Student: The target is arsenate reductase from Pseudomonadota: MQLTPEQLFRLLSDPTRLRCIMLLQSEGSLCVCELTAALDIVQPKVSRHLATLRAAGLVVDERRGQWVHYRLPDNLPVWVQEILKATVHGHDDRTERERLAAMPARPFTIDRQSA

The starting minibinder is: SPREELARFFDNEIEQFILSGNGDTPEEAIAQFLAEMAALEGDSEEDAREDAIFIELMEAYRRRRQQ

This is the structural model for those sequences.
């Protein structure tokens, strides 16, 4: 499915989806437990939004062992990549990144480096 | 099919929830997931409709697991 600007902006207008995309942009890839912790949102809500983003082609999932990792696709159109890159400068995810860093165990950190 | 893909996605999400250590048993984790889903306030009407589909798929997963 090819994203239009209207579709992209509709997806990003939801605050949970925007925060999720910005985290994946900055972190590379995350499991749903990491997203849940960083966003401080119960997993069913995060999973709902991941389903929407995945259906639109804005995230992909990849199983590594028992864990499913989410990331932005490698093949996003350049105009989408540029919008997301610019949006990082207007978005404050410091609280989310602090929560992520404070997780007691992140057994996925080494595996994410291969994404 | 898109519905089968969505069902597979939600099966994986329940499994990730269990793997993350929620609930004392898989059955308790599933019940917790469903209760949290049912308690969500929708961010939009579209989200609320998708939540209903998600709940239906989760109930189907629970039934498959009980066989």
């Amino acid at each position: 499915m090819q994203l239009t600007p209207e579709q992209l902006f509709r997806l990003l207008s939801d605050p949970t989806r925007l925060r999720c995309i910005m985290l994946l942009q900055s972190e590379g890839s995350l499991c749903v437990c990491e997203l849940t912790a960083a966003l401080d949102i119960v997993q069913p809500k995060v999973s709902r939004h991941l389903a929407t983003l995945r259906a639109a082609g804005l995230v992909v999932d990849e199983r590594r062992g028992q864990w499913v990792h989410y990331r932005l696709p490698d093949n996003l159109p350049v105009w989408v990549q540029e919008i997301l890159k610019a949006t990082v400068h207007g978005h404050d995810d410091r609280t989310e990144r602090e929560r992520l860093a404070a997780m007691p165990a992140r057994p996925f950190t080494i595996d994410r480096q291969s994404a | 099919s898109p519905r089968e893909e969505l069902a597979r996605f939600f099966d994986n999400e329940i499994e990730q929830f269990i793997l993350s250590g929620n609930g004392d048993t898989p059955e308790e984790a599933i019940a917790q997931f469903l209760a949290e889903m049912a308690a969500l306030e929708g961010d939009s009407e579209e989200d609320a409709r998708e939540d209903a589909i998600f709940i239906e798929l989760m109930e189907a997963y629970r039934r498959r697991r009980q066989q």

Tutor: All structures and binding outcomes here are computed predictions, not measurements.

Student: Would I regret changing the binder's glutamate 5 to glutamine and glutamine 16 to tryptophan?

Tutor: Probably; predicted binding gets far worse. Binder position 5 loses its salt bridge to target Arg54, and Trp16 lacks glutamine's hydrogen bond to the target's Val68 backbone. The pose shifts, and binder Phe9 loses much of its packing. The start remains the working design.

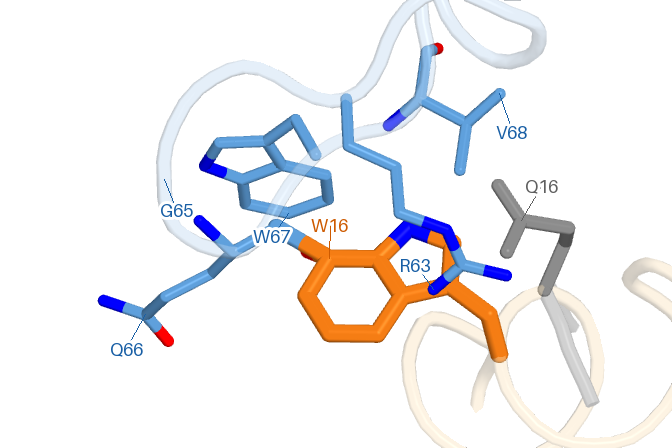
Glutamine 16 to tryptophan near target Gln66, Trp67 and Val68, with the old side chain gray, the new one orange and target residues blue. In every panel, a dashed line is a polar contact in that particular model; the text goes by what most predictions agree on, which may be fewer bonds.

Student: Would a variant with aspartates 43 and 47 both changed to tyrosine outcompete the working design?

Tutor: No, it is predicted to lose. Binder position 43 sheds a repulsion with target Asp14, and 47 trades target Arg48 for Arg17 and Thr52. However, binder Gln16, Phe33 and Leu40 lose contacts, which may outweigh those gains.

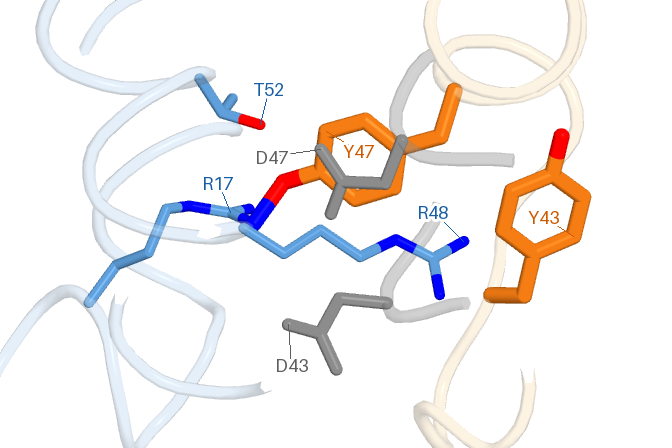
Aspartates 43 and 47 to tyrosine, with target Arg17, Arg48 and Thr52.

Student: Does leucine 19 to tryptophan with phenylalanine 33 to isoleucine make the binder stick better?

Tutor: No, modelled binding is far worse. The leucine rests against target Gln66 and Trp67, and the phenylalanine against target Gln43 and Pro44. The variant cannot be placed reliably, so its contacts offer no explanation.

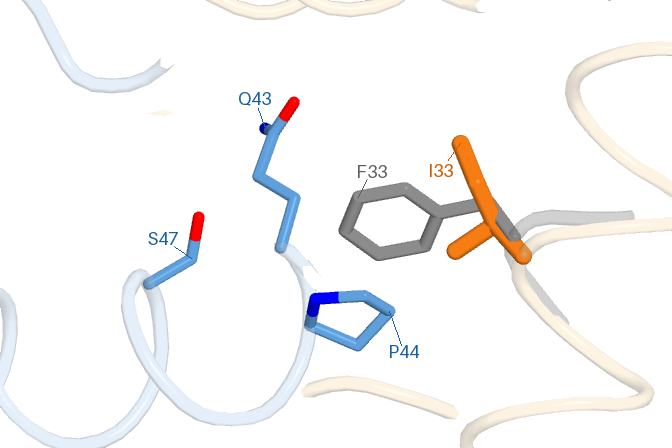
Phenylalanine 33 to isoleucine, overlaid on the earlier pose beside target Gln43, Pro44 and Ser47.

Student: Is glutamine 16 to phenylalanine with phenylalanine 33 to histidine worse than the working design?

Tutor: Yes, far worse in the prediction. Binder His33 keeps the old packing partners, but Phe16 touches only target Gln66, and its ring cannot replace glutamine's hydrogen bonds to the target backbone. The pose shifts again, suggesting that Gln16 helps position the binder's first helix.

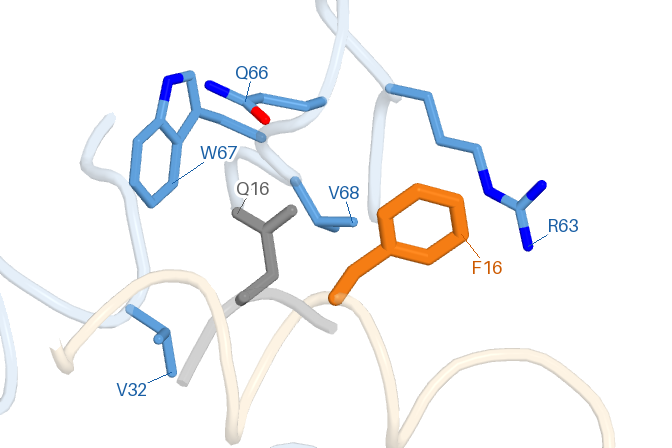
Glutamine 16 to phenylalanine, with target Val32, Gln66, Trp67 and Val68.

Student: What happens to binding with glutamate 13 to histidine and aspartate 47 to glutamine?

Tutor: It is predicted to rise, making this the working design. His13, on the binder's first helix, keeps the hydrogen bonds to target Gln43, Ser47 and Tyr70 and adds packing against Val32, Leu50 and Tyr70. Binder Gln47, on the third helix, still lies against target Arg48. Either substitution could be responsible.

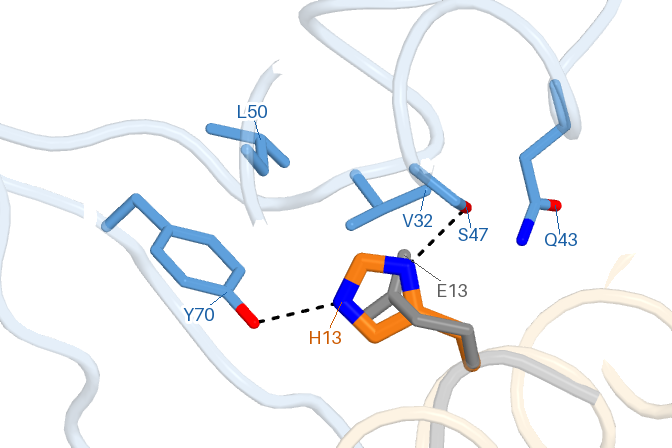
Glutamate 13 to histidine, with target Val32, Ser47, Leu50 and Tyr70.

Student: Would I regret ordering histidine 13 to glutamate with aspartate 51 to asparagine?

Tutor: No, predicted binding improves. Binder position 13 gives up its extra packing, and 51 exchanges a salt bridge with target Arg48 for packing against it, so these contacts don't readily explain the gain. The working design now carries Gln47 and Asn51, with Glu13 restored.

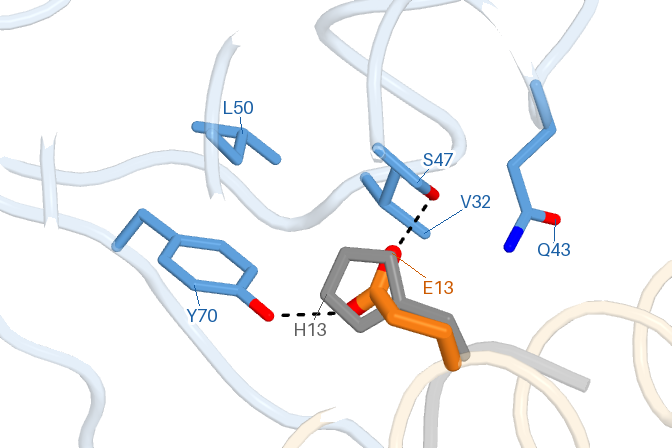
Histidine 13 to glutamate, with target Gln43, Ser47 and Tyr70.

Student: Would glutamate 13 to glutamine plus glutamate 36 to valine outcompete that design?

Tutor: No, it is expected to lose badly. Binder Gln13 keeps the hydrogen bonds, and Val36 still meets target Pro44. The cost may lie elsewhere, as binder Glu50 loses its salt bridge to target Arg17.

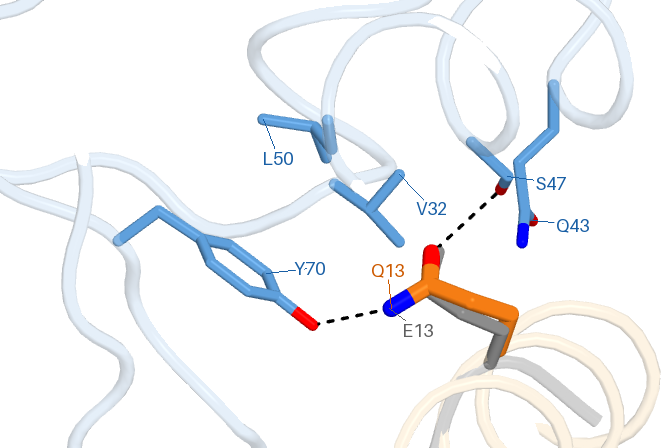
Glutamate 13 to glutamine, with target Gln43, Ser47 and Tyr70.

Student: Do asparagine 12 to arginine and leucine 40 to methionine improve the grip?

Tutor: No, computed binding gets worse. Binder position 12 trades a hydrogen bond with target Arg63 for a salt bridge with Asp61, close to the target's like-charged Arg54. Binder Arg8 loses its own bridge to that aspartate, suggesting competition. Binder Met40 touches target Lys45, as leucine does.

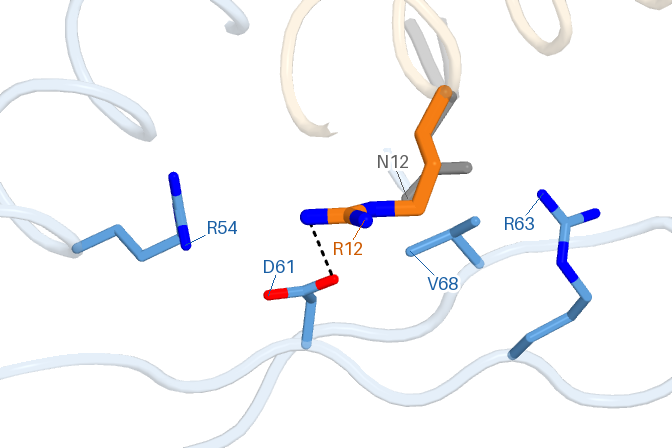
Asparagine 12 to arginine, with target Arg54, Asp61 and Arg63.

Student: Is binding worse with leucine 40 to valine and glutamate 46 to glutamine?

Tutor: Yes, it is predicted to be much worse. Position 40, in a binder loop, moves from target Lys45 to Arg48, while neutral Gln46 only grazes target Arg10. Losing the glutamate's salt bridge there plausibly contributes.

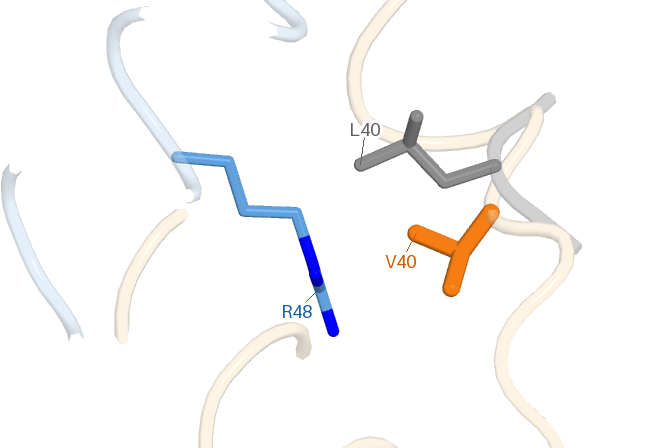
Leucine 40 to valine, with target Arg48.

Student: What does the round with glutamate 15 to arginine and asparagine 51 to glutamine do to binding?

Tutor: Predicted binding falls sharply. Binder Arg15 gains a hydrogen bond to the target's Gln66 backbone, but puts a positive charge beside target Arg63, where glutamate forms a salt bridge. Binder Gln51 still contacts target Arg48, so the charge reversal seems the likelier cause.

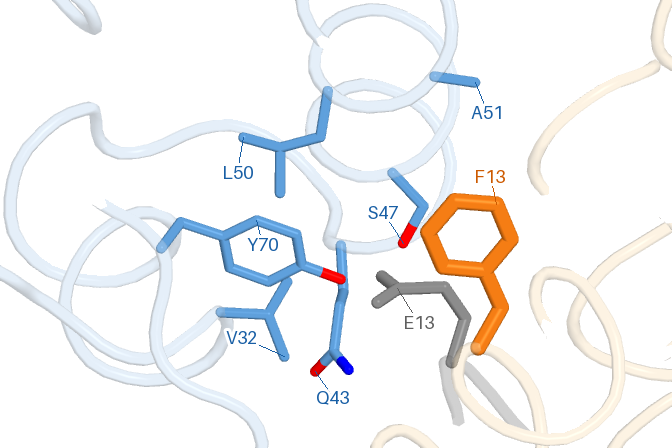
Glutamate 13 to phenylalanine, with target Ser47, Ala51 and Tyr70.

Student: Taking a step back, the round that belongs just before that one is glutamate 13 to phenylalanine with glutamine 47 to tyrosine. Would I regret it?

Tutor: Probably; against the same working design, modelled binding is far worse. Binder Phe13 lies against target Ser47 and Ala51 but loses the hydrogen bonds to Gln43, Ser47 and Tyr70. Binder Tyr47 gains packing against target Lys45 and Arg48, apparently without compensating.

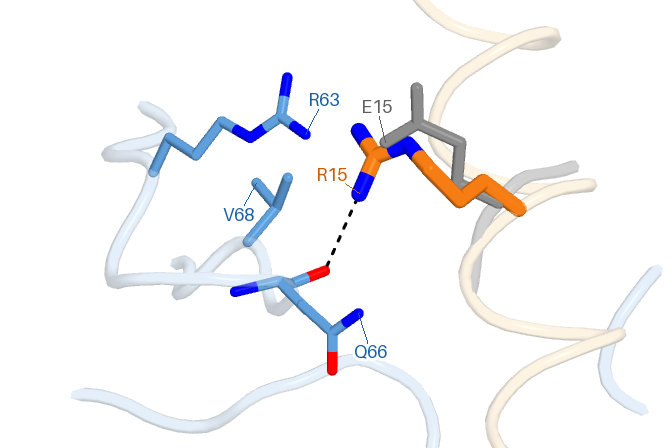
Glutamate 15 to arginine, with target Arg63, Gln66 and Val68.

Student: Would phenylalanine 9 to isoleucine with glutamate 50 to arginine outcompete the working design?

Tutor: No, it is predicted to lose heavily, and no dependable pose emerges. In the working design, Phe9 nestles among target Ser47, Leu50, Ala51, Arg54 and Tyr70, while binder Glu50 pairs with target Arg17. Removing the ring or reversing the charge could each be costly.

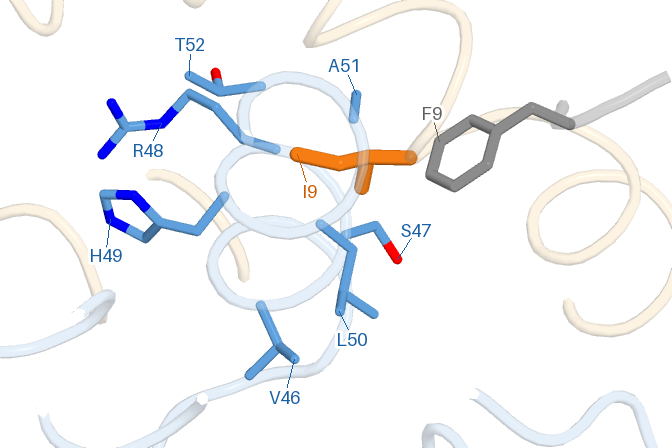
Phenylalanine 9 to isoleucine, overlaid on the earlier pose beside target Ser47, Leu50 and Ala51.

Student: Does asparagine 12 to aspartate with glycine 42 to proline make it stick better?

Tutor: No, expected binding is much weaker. Binder Asp12 turns the hydrogen bond with target Arg63 into a salt bridge, but sits near the target's negative Asp61. Binder Pro42 merely brushes target Arg48 and may strain a loop where glycine allows flexibility.

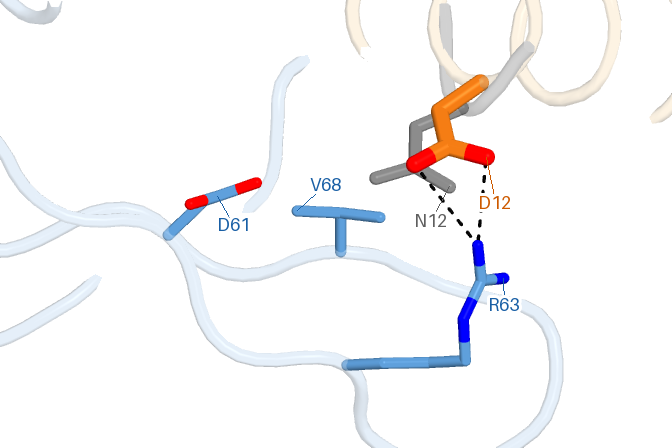
Asparagine 12 to aspartate, with target Asp61, Arg63 and Val68.

Student: Is phenylalanine 17 to tyrosine with phenylalanine 54 to aspartate a worse binder?

Tutor: Yes, by a large predicted margin. Binder Tyr17 keeps target Gln43 but loses Pro44. Binder Asp54 forms a salt bridge with target Arg48, which probably cannot replace the ring's packing across target Ser47, Arg48 and Ala51.

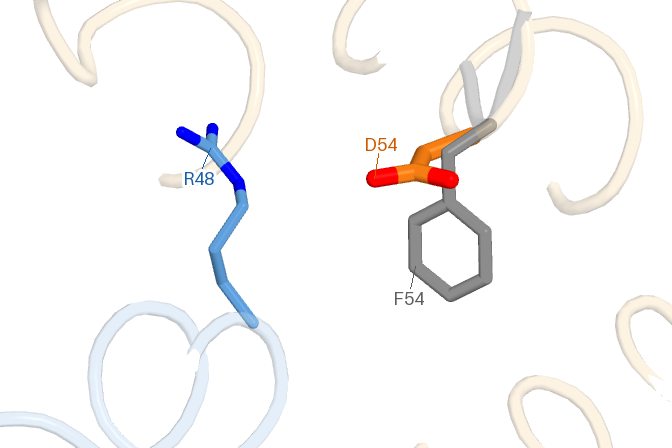
Phenylalanine 54 to aspartate, with target Arg48.

Student: What happens with glutamate 13 to alanine and glutamine 47 to aspartate?

Tutor: Predicted binding stays about level, and the working design stands. Binder Ala13 loses glutamate's hydrogen bonds, but binder Gln16 and Ser20 gain bonds to target Gln43. Binder Asp47 turns a glancing contact with target Arg48 into a salt bridge, though near target Asp14. Gains and losses may cancel.

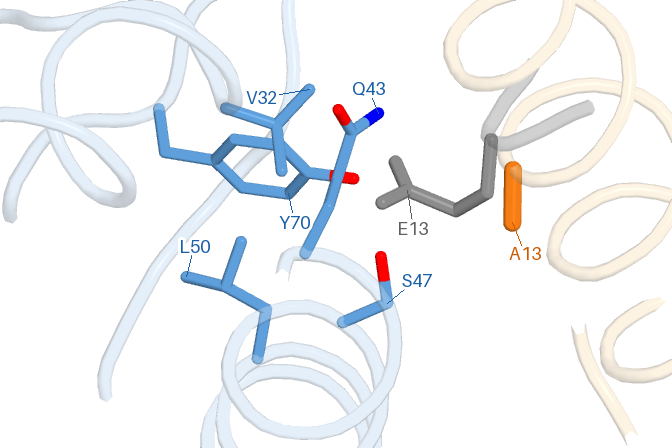
Glutamate 13 to alanine, with target Gln43, Ser47 and Tyr70.

Student: Would I regret ordering glutamine 47 to histidine with glutamate 50 to tyrosine?

Tutor: Probably; computed binding drops steeply. Binder position 47 hardly reaches the target either way. Binder Tyr50 leans on target Arg48 and gives up the salt bridge to Arg17, the more plausible cost.

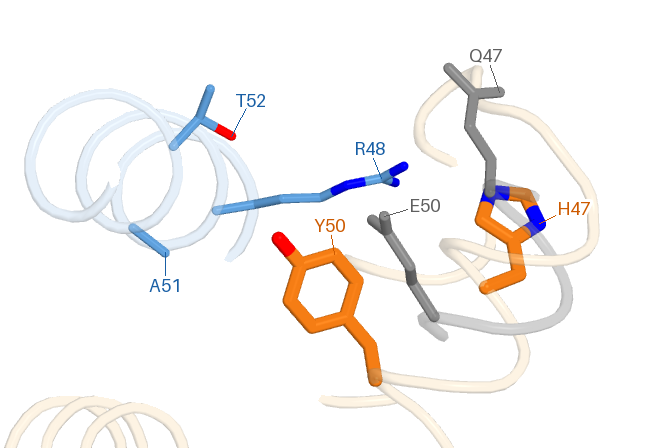
Glutamate 50 to tyrosine and glutamine 47 to histidine, with target Arg48, Ala51 and Thr52.

Student: Would glutamate 50 to leucine with asparagine 51 to tryptophan outcompete the working design?

Tutor: No, it is expected to fall far behind. Binder Leu50 also trades the bridge to target Arg17 for packing against Arg48, while binder Trp51 loses asparagine's contact with Arg48 and finds no stable partner.

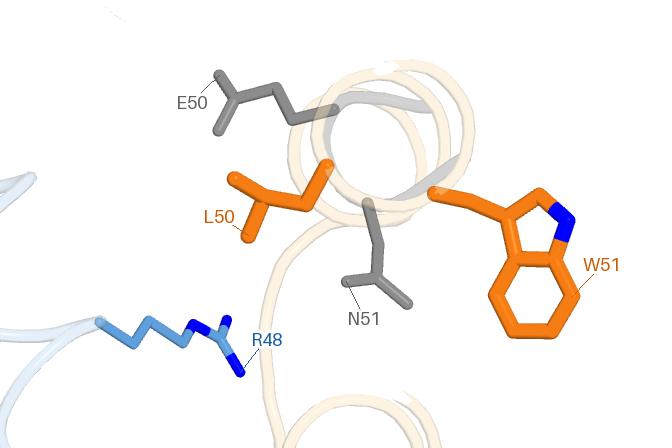
Glutamate 50 to leucine and asparagine 51 to tryptophan, with target Arg48.

Student: Which design is best overall?

Tutor: The one carrying aspartate 47 to glutamine and aspartate 51 to asparagine. It has a confidently modelled interface and is predicted to bind far better than the start: SPREELARFFDNEIEQFILSGNGDTPEEAIAQFLAEMAALEGDSEEQARENAIFIELMEAYRRRRQQ

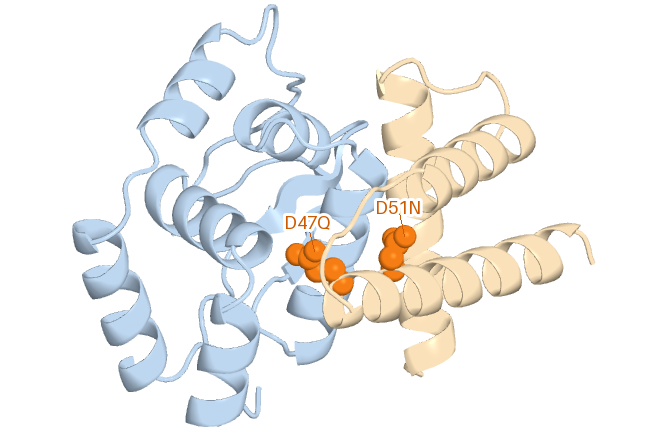
The final complex, with the target pale blue, the binder pale orange and the side chains that differ from the start as orange spheres.

Student: What does this target want from a binder?

Tutor: The substitutions come in pairs, so individual preferences are inferences. The predictions favor phenylalanines at binder positions 9, 17, 33 and 54, covering the target helix from Gln43 to Arg54. They also favor binder Gln16 bonding to the target's Val68 backbone, binder Leu19 against target Trp67, and neutral amides at binder positions 12, 47 and 51.

Acidic side chains are favored at binder positions 15, 46 and 50, facing target Arg63, Arg10 and Arg17 respectively. Binder position 13 accommodates glutamate, histidine or alanine in the combinations tried, whereas glutamine and phenylalanine appear only in losing pairs. The predictions argue against bulky rings at binder position 16, either charge at 12, replacing those four phenylalanines, and giving up the salt bridges at 15, 46 and 50.